The target is a PrcB C-terminal domain-containing protein from Calderihabitans maritimus.

Target sequence: MGQVLVGLEKLPAPQAANWVESLHRSAGVFQKKFGGYRVLLIAAGEKPTGGYDVKVEQVSLQEGKKWVVQVVFTEPKPGQMVTQAITYPYEVVAIPDDGHPIEVHKVEGKILEKLRIQEAE

Starting minibinder sequence: SDGDPRAVLLSDGSVVELPRSRFRSNEDVRRYLEANPEVLERLRRSGIELYLRIGGELRMFRIPPQ

Predicted starting complex, target first:
């Protein structure tokens, strides 16, 4: 079975990309199964400008028991030049559908906050 | 953000730090762990399989063997 895949262009099936396209404007963490993978969409929702970002910085399988995905949400810094257009920042990651549970944690420095994963149709 | 430590949640519920701003390749991670053997030993004992974003890509990092 495959590796962890990150990014829209790396998704295991075109149906996964279509799913992301249909949902990425809604804020939240969403999961759906595609082709032996569990695809996670981590979406910040509508932002007033560019300069916001969502990046999966780390994925781990902890002692063969659970997958932990660590994500960072970035905001523009004061004075940063940004595109003056509405954006919808998100990240996608595909985790092997291996029966182990997945947790997604927002990371800010040393602090981790577990995010709720919504199962999508 | 820039320079912030990257927390690694371990199976025992504890957290270790990997300073992400120093890492430009897996070699940099390895060098950090060699200089910080207590962190390396925690990772070895955890049985963790680890993927880290380095240089804009998420890559498997092979924890150095003993």
């Amino acid at each position: 079975m495959g590796q962890v895949l990150v990014g829209l262009e790396k998704l295991p099936a075109p149906q996964a990309a279509n799913w992301v396209e249909s949902l990425h404007r809604s804020a939240g963490v969403f999961q759906k199964k595609f082709g032996g993978y569990r695809v996670l969409l981590i979406a910040a929702g509508e932002k007033p400008t560019g300069g916001y970002d969502v990046k999966v910085e780390q994925v781990s399988l902890q002692e063969g028991k659970k997958w932990v995905v660590q994500v960072v949400f970035t905001e523009p810094k004061p004075g940063q030049m940004v595109t003056q257009a509405i954006t919808y920042p998100y990240e996608v990651v595909a985790i092997p559908d291996d029966g182990h549970p997945i947790e997604v944690h927002k990371v800010e420095g040393k602090i981790l906050e577990k995010l709720r994963i919504q199962e999508a149709e | 953000s820039d320079g912030d430590p990257r927390a690694v949640l371990l199976s025992d519920g504890s957290v270790v730090e990997l300073p992400r701003s120093r890492f430009r390749s897996n070699e940099d991670v390895r060098r950090y762990l060699e200089a910080n053997p207590e962190v390396l030993e925690r990772l070895r004992r955890s049985g963790i399989e680890l993927y880290l974003r380095i240089g804009g890509e998420l890559r498997m990092f092979r924890i150095p063997p003993q």

All structures and binding effects described here are computed predictions, not measurements.

Q: I'm deciding whether to order the Arg53→Lys variant of this binder. Is it predicted to bind better or worse than the starting design, our first baseline?

A: Far worse; predicted binding drops sharply. Arg53, on the binder's third strand, pairs its backbone with target Glu57, hydrogen-bonds to the backbone of target Val56 and forms a salt bridge with target Glu91. With lysine, the binder cannot be placed reliably. The charge is unchanged, so arginine's reach and branched hydrogen-bonding group probably matter.

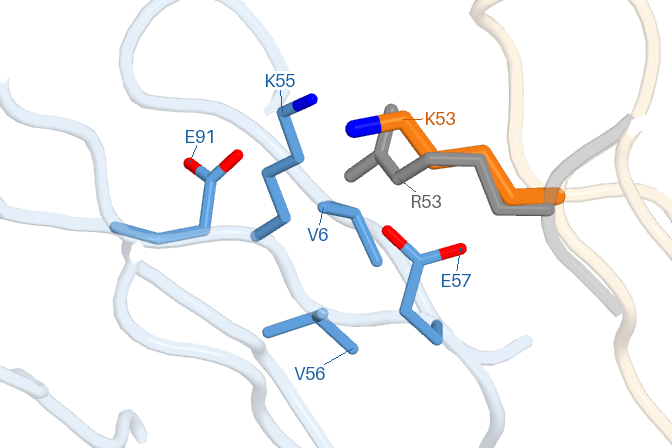
Binder Arg53→Lys, with the old side chain in gray, the new one in orange and target residues including Val56, Glu57 and Glu91 in blue. Only one of the repeated predictions is pictured each time, with dashes for its possible hydrogen bonds; the text follows the consensus of the predictions, so the two can differ.

Q: Is the binder swap Arg6→Lys a gain, a loss or neutral for predicted binding?

A: Neutral, and the baseline stays. Arg6, on the first strand, forms a salt bridge with target Glu57, while lysine finds no lasting partner. That bridge appears dispensable, perhaps because binder Arg20 also pairs with the same glutamate.

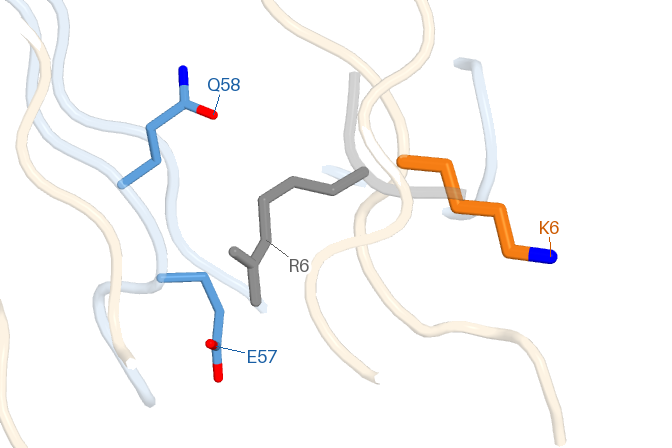
Binder Arg6→Lys beside target Glu57 and Gln58.

Q: Do Tyr51→His and Leu52→Asn together leave the binder's predicted affinity intact?

A: No, predicted affinity drops steeply. On the third strand, Tyr51 rests against target Val4 and Val59 and pairs backbones with the latter, while binder Leu52 lies against target Gln58. The variant has no dependable bound arrangement. Smaller or more polar side chains probably cover this surface poorly, though neither swap is tested alone.

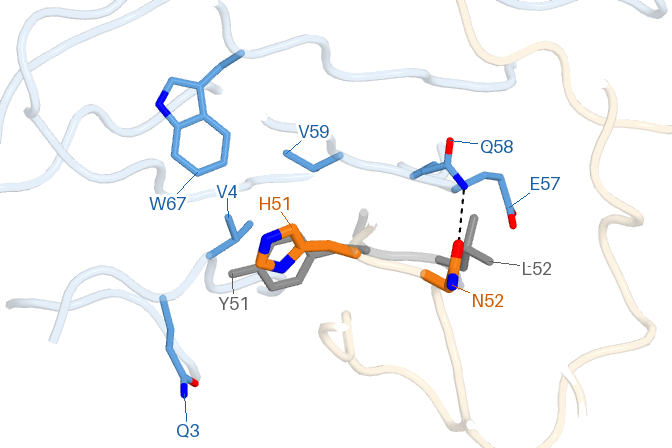
Binder Tyr51→His and Leu52→Asn, with target residues including Val4, Gln58 and Val59.

Q: Would Gly3→Arg likely compromise the binder's hold on the target?

A: Unlikely; the hold is predicted to tighten, and the swap enters the baseline. Gly3, in the binder's opening loop, has no regular partner, and arginine only grazes target Lys77. So faint a contact between like charges does not explain the gain.

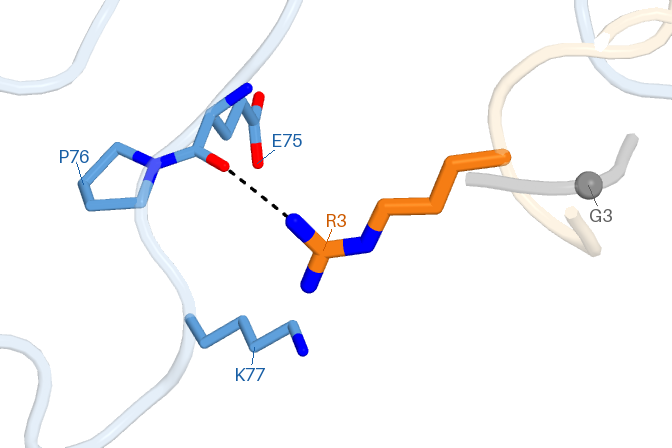
Binder Gly3→Arg near target Glu75, Pro76 and Lys77, with the old binder laid onto the new pose.

Q: Does the Arg20→Leu variant retain less predicted affinity than the baseline?

A: Yes, it is predicted to retain less. From a binder loop, Arg20 lies against target Glu57 and forms a salt bridge with it. Leucine is shorter and uncharged, and merely brushes that residue. A backbone hydrogen bond appears between binder Ser46 and target Glu63, but apparently cannot make up for the lost charge pair.

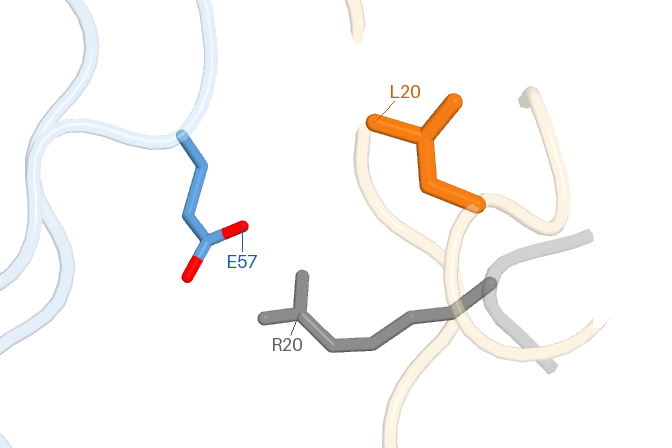
Binder Arg20→Leu beside target Glu57.

Q: Could Leu9→Ile with Glu49→Asp cost the binder some of its grip?

A: Yes, the modelled grip loosens greatly. On the first strand, isoleucine keeps Leu9's backbone hydrogen bond to target Gln62, but loses the one to Gln70 and the contact with His105. On the third, the shorter aspartate still pairs backbones with target Leu61 but no longer nestles against it. Binder Ala7 also loses its bond to target Gln70, and binder Arg20 its salt bridge. The blame cannot be assigned to either swap alone.

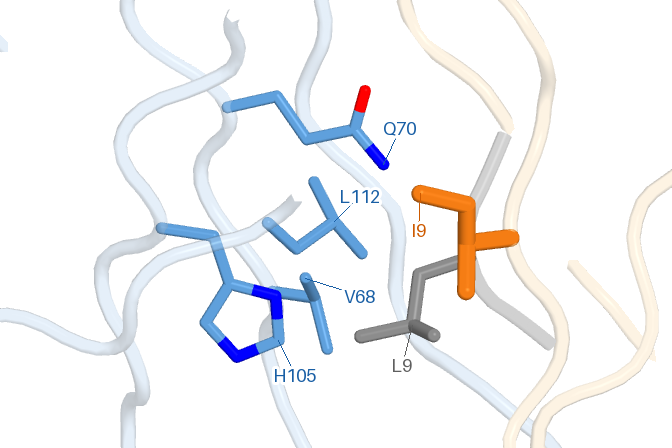
Binder Leu9→Ile among target Val68, Gln70, His105 and Leu112.

Q: I'm considering a binder with Val8→Glu and Arg53→Val. Is it expected to bind better or worse than the baseline?

A: Far worse; expected binding falls sharply. Val8, on the first strand, only skims target Gln58 and Gln70, whereas binder Arg53 engages target Lys55, Val56, Glu57 and Glu91. No credible complex emerges after the swaps. Valine cannot supply arginine's side-chain bonds, a plausible cause given the lysine result, but the new glutamate may contribute.

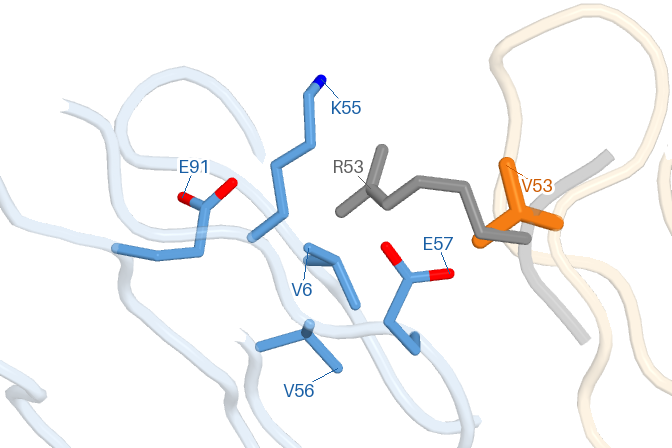
Binder Arg53→Val, with target residues including Lys55, Val56, Glu57 and Glu91.

Q: How should Ala7→Tyr with Gly47→Arg be labelled for predicted binding: gain, loss or neutral?

A: A large predicted gain, and both swaps join the baseline. On the binder's first strand, Tyr7 keeps alanine's backbone hydrogen bond to target Gln70, lacks the one to Gln58, and reaches the target loop at Gly109 and Lys110. In a binder loop, Arg47 keeps glycine's backbone pairing with target Glu63 and now also leans against it. The added surface, with a positive charge near an acid, may outweigh the contacts lost at binder Leu9 and Ser11. Neither swap can be credited separately.

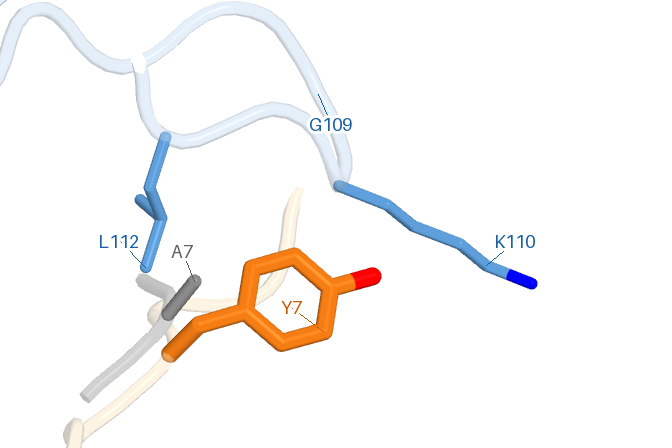
Binder Ala7→Tyr beside target Gly109, Lys110 and Leu112.

Q: Does Val15→Tyr leave the binder's computed affinity intact?

A: No, computed affinity drops a long way. Val15, on the second strand, makes no lasting target contact, and tyrosine just reaches target Lys110. Binder Asp2 and Pro5 gain contacts, but binder Arg6 and Arg20 lose their bonds to target Glu57. The bulky ring may shift how the binder sits.

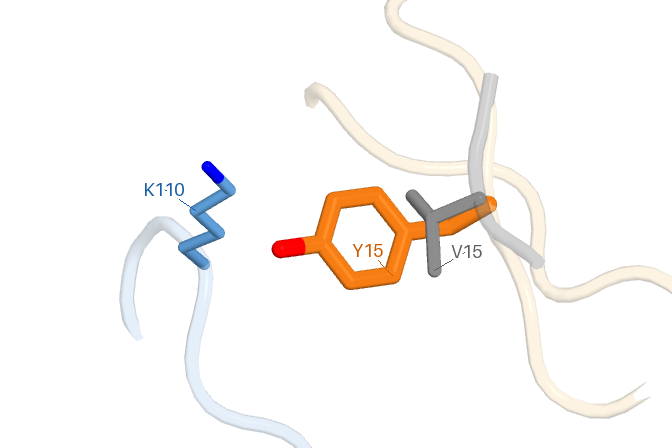
Binder Val15→Tyr near target Lys110.

Q: Would Met60→His be likely to weaken the binder's hold?

A: Unlikely; the predicted hold tightens, and His60 is carried forward. Neither residue at this fourth-strand position touches the target consistently, so the contacts leave the improvement unexplained.

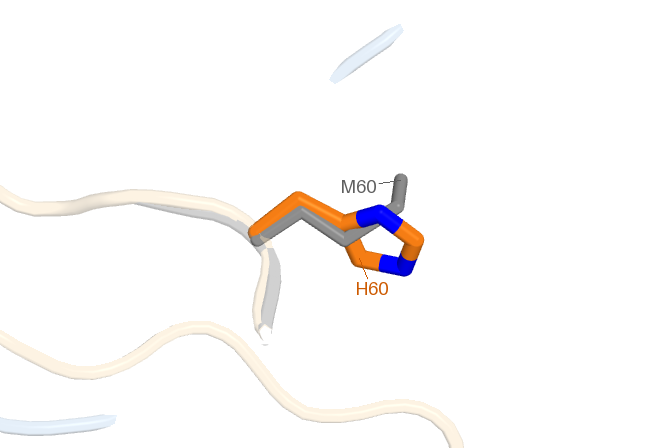
Binder Met60→His, with no target residue close enough to be drawn.

Q: Does a binder with Val15→Tyr and Ser46→Asn retain less modelled affinity than the baseline?

A: Yes, its modelled affinity is lower. Tyr15 settles against target Lys110. Position 46, in the binder's second helix, goes from a glancing contact with target Glu63 to a backbone hydrogen bond. Meanwhile, packing is lost between binder Arg6 and target Gln58, and between binder Ile48 and target Ser60. The new contacts seem to come at the expense of more useful ones.

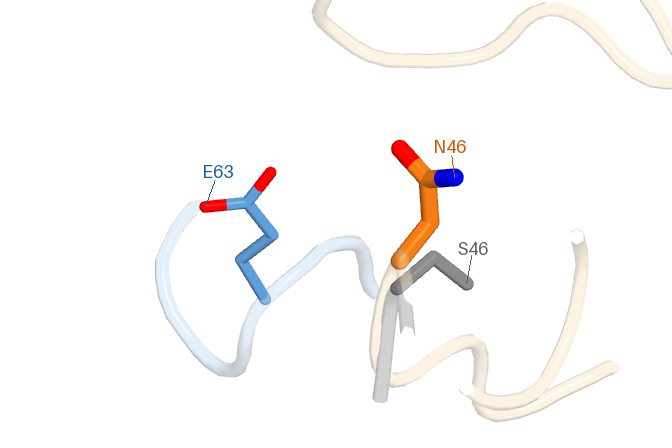
Binder Ser46→Asn beside target Glu63.

Q: Could Arg6→Ser together with Val15→Tyr cost the binder some grip?

A: Yes, the predicted grip loosens severely. In this baseline, Arg6 hydrogen-bonds to the backbone of target Glu57 and lies along Gln58; serine does neither. Binder Tyr15 only skims target Lys110 and Leu112. The salt bridge from binder Arg20 also disappears, and new contacts, including a bridge from binder Arg3 to target Asp53, apparently fail to compensate.

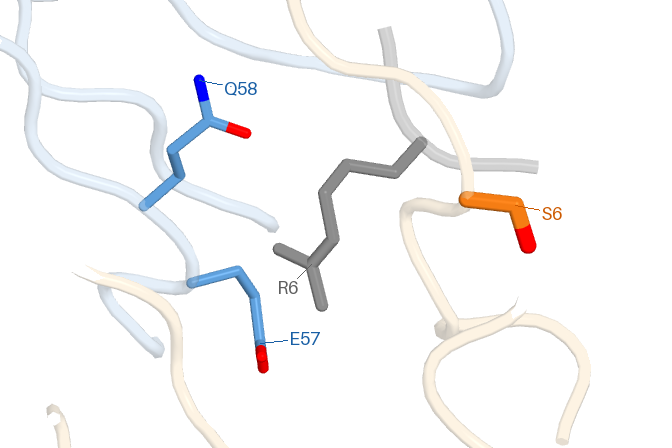
Binder Arg6→Ser beside target Glu57 and Gln58.

Q: Suppose I order the binder with Leu10→Lys and Glu49→Tyr. Is it predicted to bind better or worse than the baseline?

A: Far worse; predicted binding drops heavily. On the first strand, Leu10's faint contact with target Gln62 becomes a backbone hydrogen bond. Binder Tyr49 keeps glutamate's contacts with target Leu61 and adds Met1 and Trp67. Despite these and other gains, binder Arg6 lets go of target Glu57 and Gln58, and binder Ser11 loses its packing with target Glu63. A richer local patch may therefore come with a poorer overall fit.

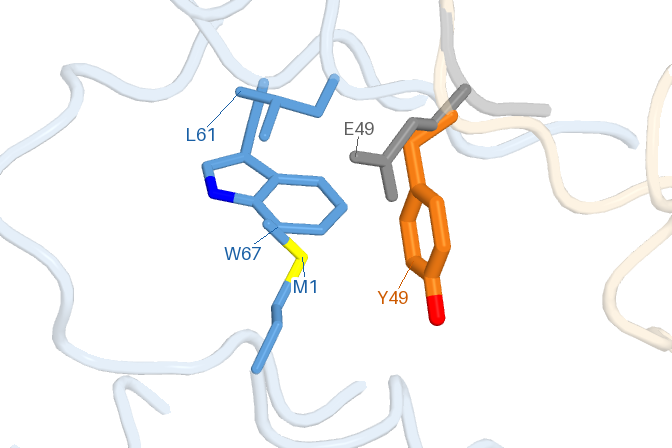
Binder Glu49→Tyr among target Met1, Leu61 and Trp67.

Q: Does Pro5→Phe with Ser46→Asn count as a gain, a loss or neutral for computed binding?

A: A large computed loss. Position 5, in the binder's opening loop, has no stable target contact either way, and position 46 still only brushes target Glu63. Binder Ser11 and Arg47 gain contacts, while Arg6 and Ile48 lose packing. Removing proline's rigid ring might loosen the approach to the first strand, but the direct contacts do not account for so large a drop.

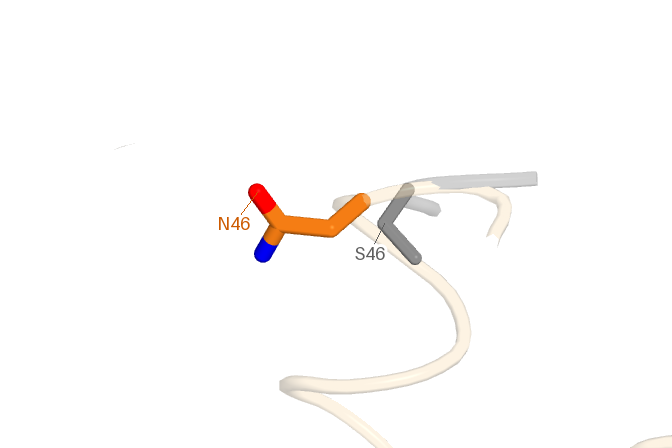
Binder Ser46→Asn, with no target residue near enough to be drawn.

Q: Does Arg6→Ser alone leave the binder's predicted affinity intact?

A: No, predicted affinity drops. Serine hydrogen-bonds to target Gln58, but gives up arginine's packing there and its bond to the backbone of target Glu57. Since lysine is tolerated in the starting design, this position may prefer a long, positive side chain, even without a fixed salt bridge.

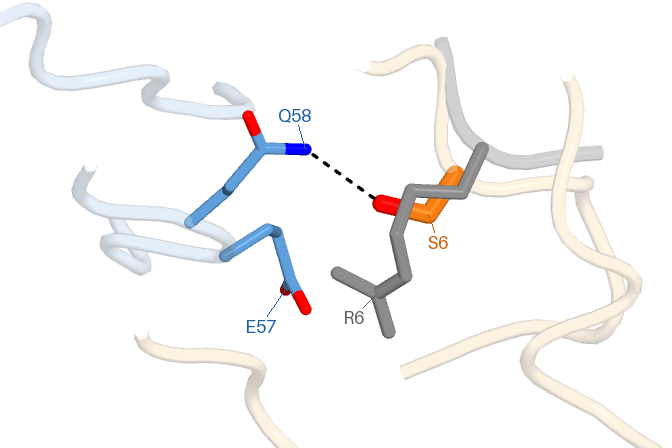
Binder Arg6→Ser with target Glu57 and Gln58.

Q: Would Ser46→Asn by itself likely compromise the binder's hold?

A: Yes, the hold is predicted to weaken. Asparagine adds only a light touch on target Gln62 to the one on Glu63. Binder Leu9 and Arg47 gain contacts, but binder Arg6 and Ile48 lose their packing against target Gln58 and Ser60, respectively. Those losses recur in every step containing Asn46, suggesting that the larger side chain disturbs the fit along this target strand.

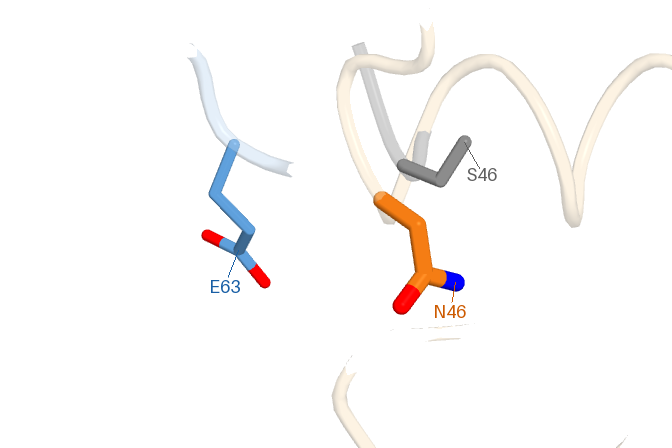
Binder Ser46→Asn near target Glu63.

Q: With His60 now in the binder, does Val15→Tyr alone leave less predicted affinity than the baseline has?

A: Yes, predicted affinity is much lower. Tyrosine again only grazes target Lys110. Binder Ser11 gains a backbone bond, but binder Arg6 loses its contacts with target Glu57 and Gln58, and binder Tyr7 its bond to target Gln70. Every step with Tyr15 costs Arg6 a contact, so the ring may unsettle the first strand.

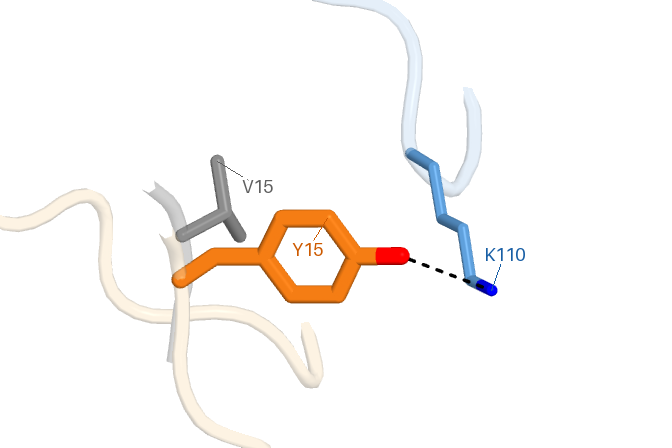
Binder Val15→Tyr beside target Lys110.

Q: Could Ser11→Asp cost the binder some of its grip on the target?

A: Yes, the modelled grip loosens. Ser11, in the loop after the first strand, sits against target Glu63 and hydrogen-bonds to it. Aspartate rests against target Gln62 instead. It lacks serine's hydroxyl donor, and its negative charge is probably repelled by the glutamate.

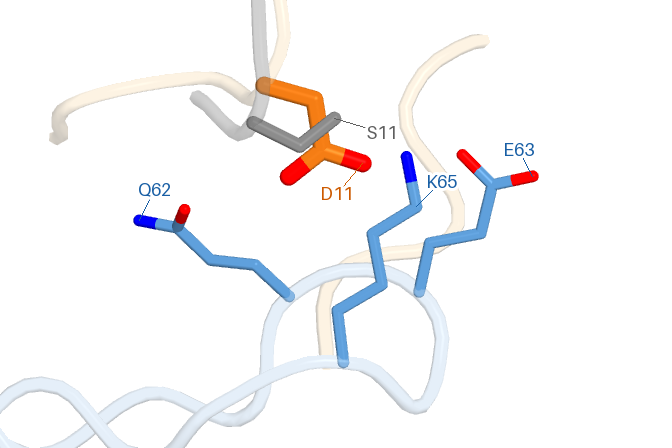
Binder Ser11→Asp among target Gln62, Glu63 and Lys65.

Q: I'm weighing an order for the binder's Glu49→Phe variant. Is it expected to bind better or worse than the baseline?

A: Worse; expected binding drops. Phenylalanine preserves both the backbone pairing and the packing with target Leu61, and binder Ser11 and Leu50 even gain contacts. The contacts do not explain the loss, although the steps containing aspartate or tyrosine here are also consistent with a preference for glutamate.

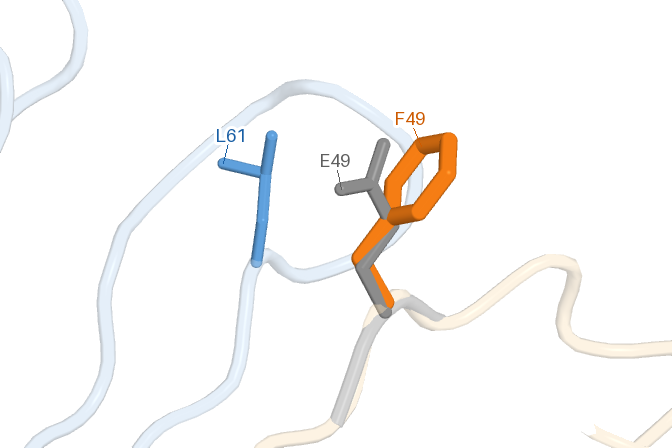
Binder Glu49→Phe beside target Leu61.

The best design overall carries Gly3→Arg, Ala7→Tyr, Gly47→Arg and Met60→His. It is predicted to bind far better than the starting design, and its interface is modelled with confidence.

Final sequence: SDRDPRYVLLSDGSVVELPRSRFRSNEDVRRYLEANPEVLERLRRSRIELYLRIGGELRHFRIPPQ

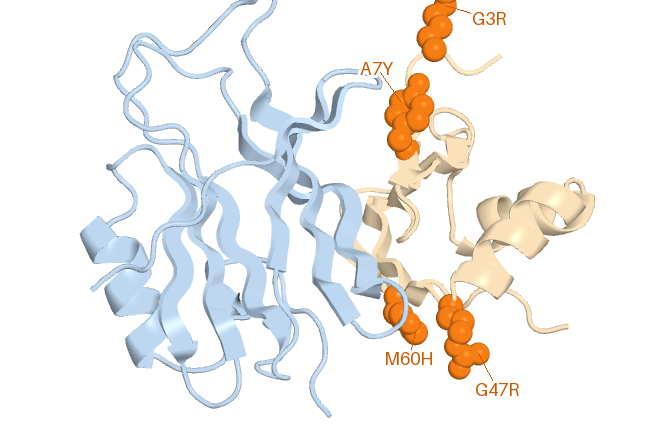
The whole final complex, with the target in pale blue, the binder in pale orange and the side chains that differ from the start as orange spheres.

The predictions favor a binder whose third strand pairs with the target's strand, through backbone bonds from binder Glu49, Tyr51 and Arg53 to target Leu61, Val59 and Glu57. They favor arginine at binder position 53, reaching target Val56 and Glu91, and glutamate at 49. Binder Tyr51 supplies an aromatic ring for the target's valines, with hydrophobic support from binder Ile48, Leu52 and Leu58.

Around that core, the predictions favor a long, positive side chain at binder position 6, arginine at 20 for target Glu57, and a small hydrogen-bond donor at 11 for target Glu63. The backbones of binder Tyr7 and Leu9 bond to the target's glutamines. Tyrosine at binder position 7 and arginine at 47 are favored as a pair, extending the interface onto the target's loops, while binder Arg3 and His60 help for reasons the contacts do not reveal.

The predictions argue against replacing binder Arg53, making positions 51 and 52 more polar together, or placing an acid at 11, tyrosine at 15, asparagine at 46 or an aromatic ring at 49. They also caution against judging a swap by the contacts it adds without checking what it displaces elsewhere.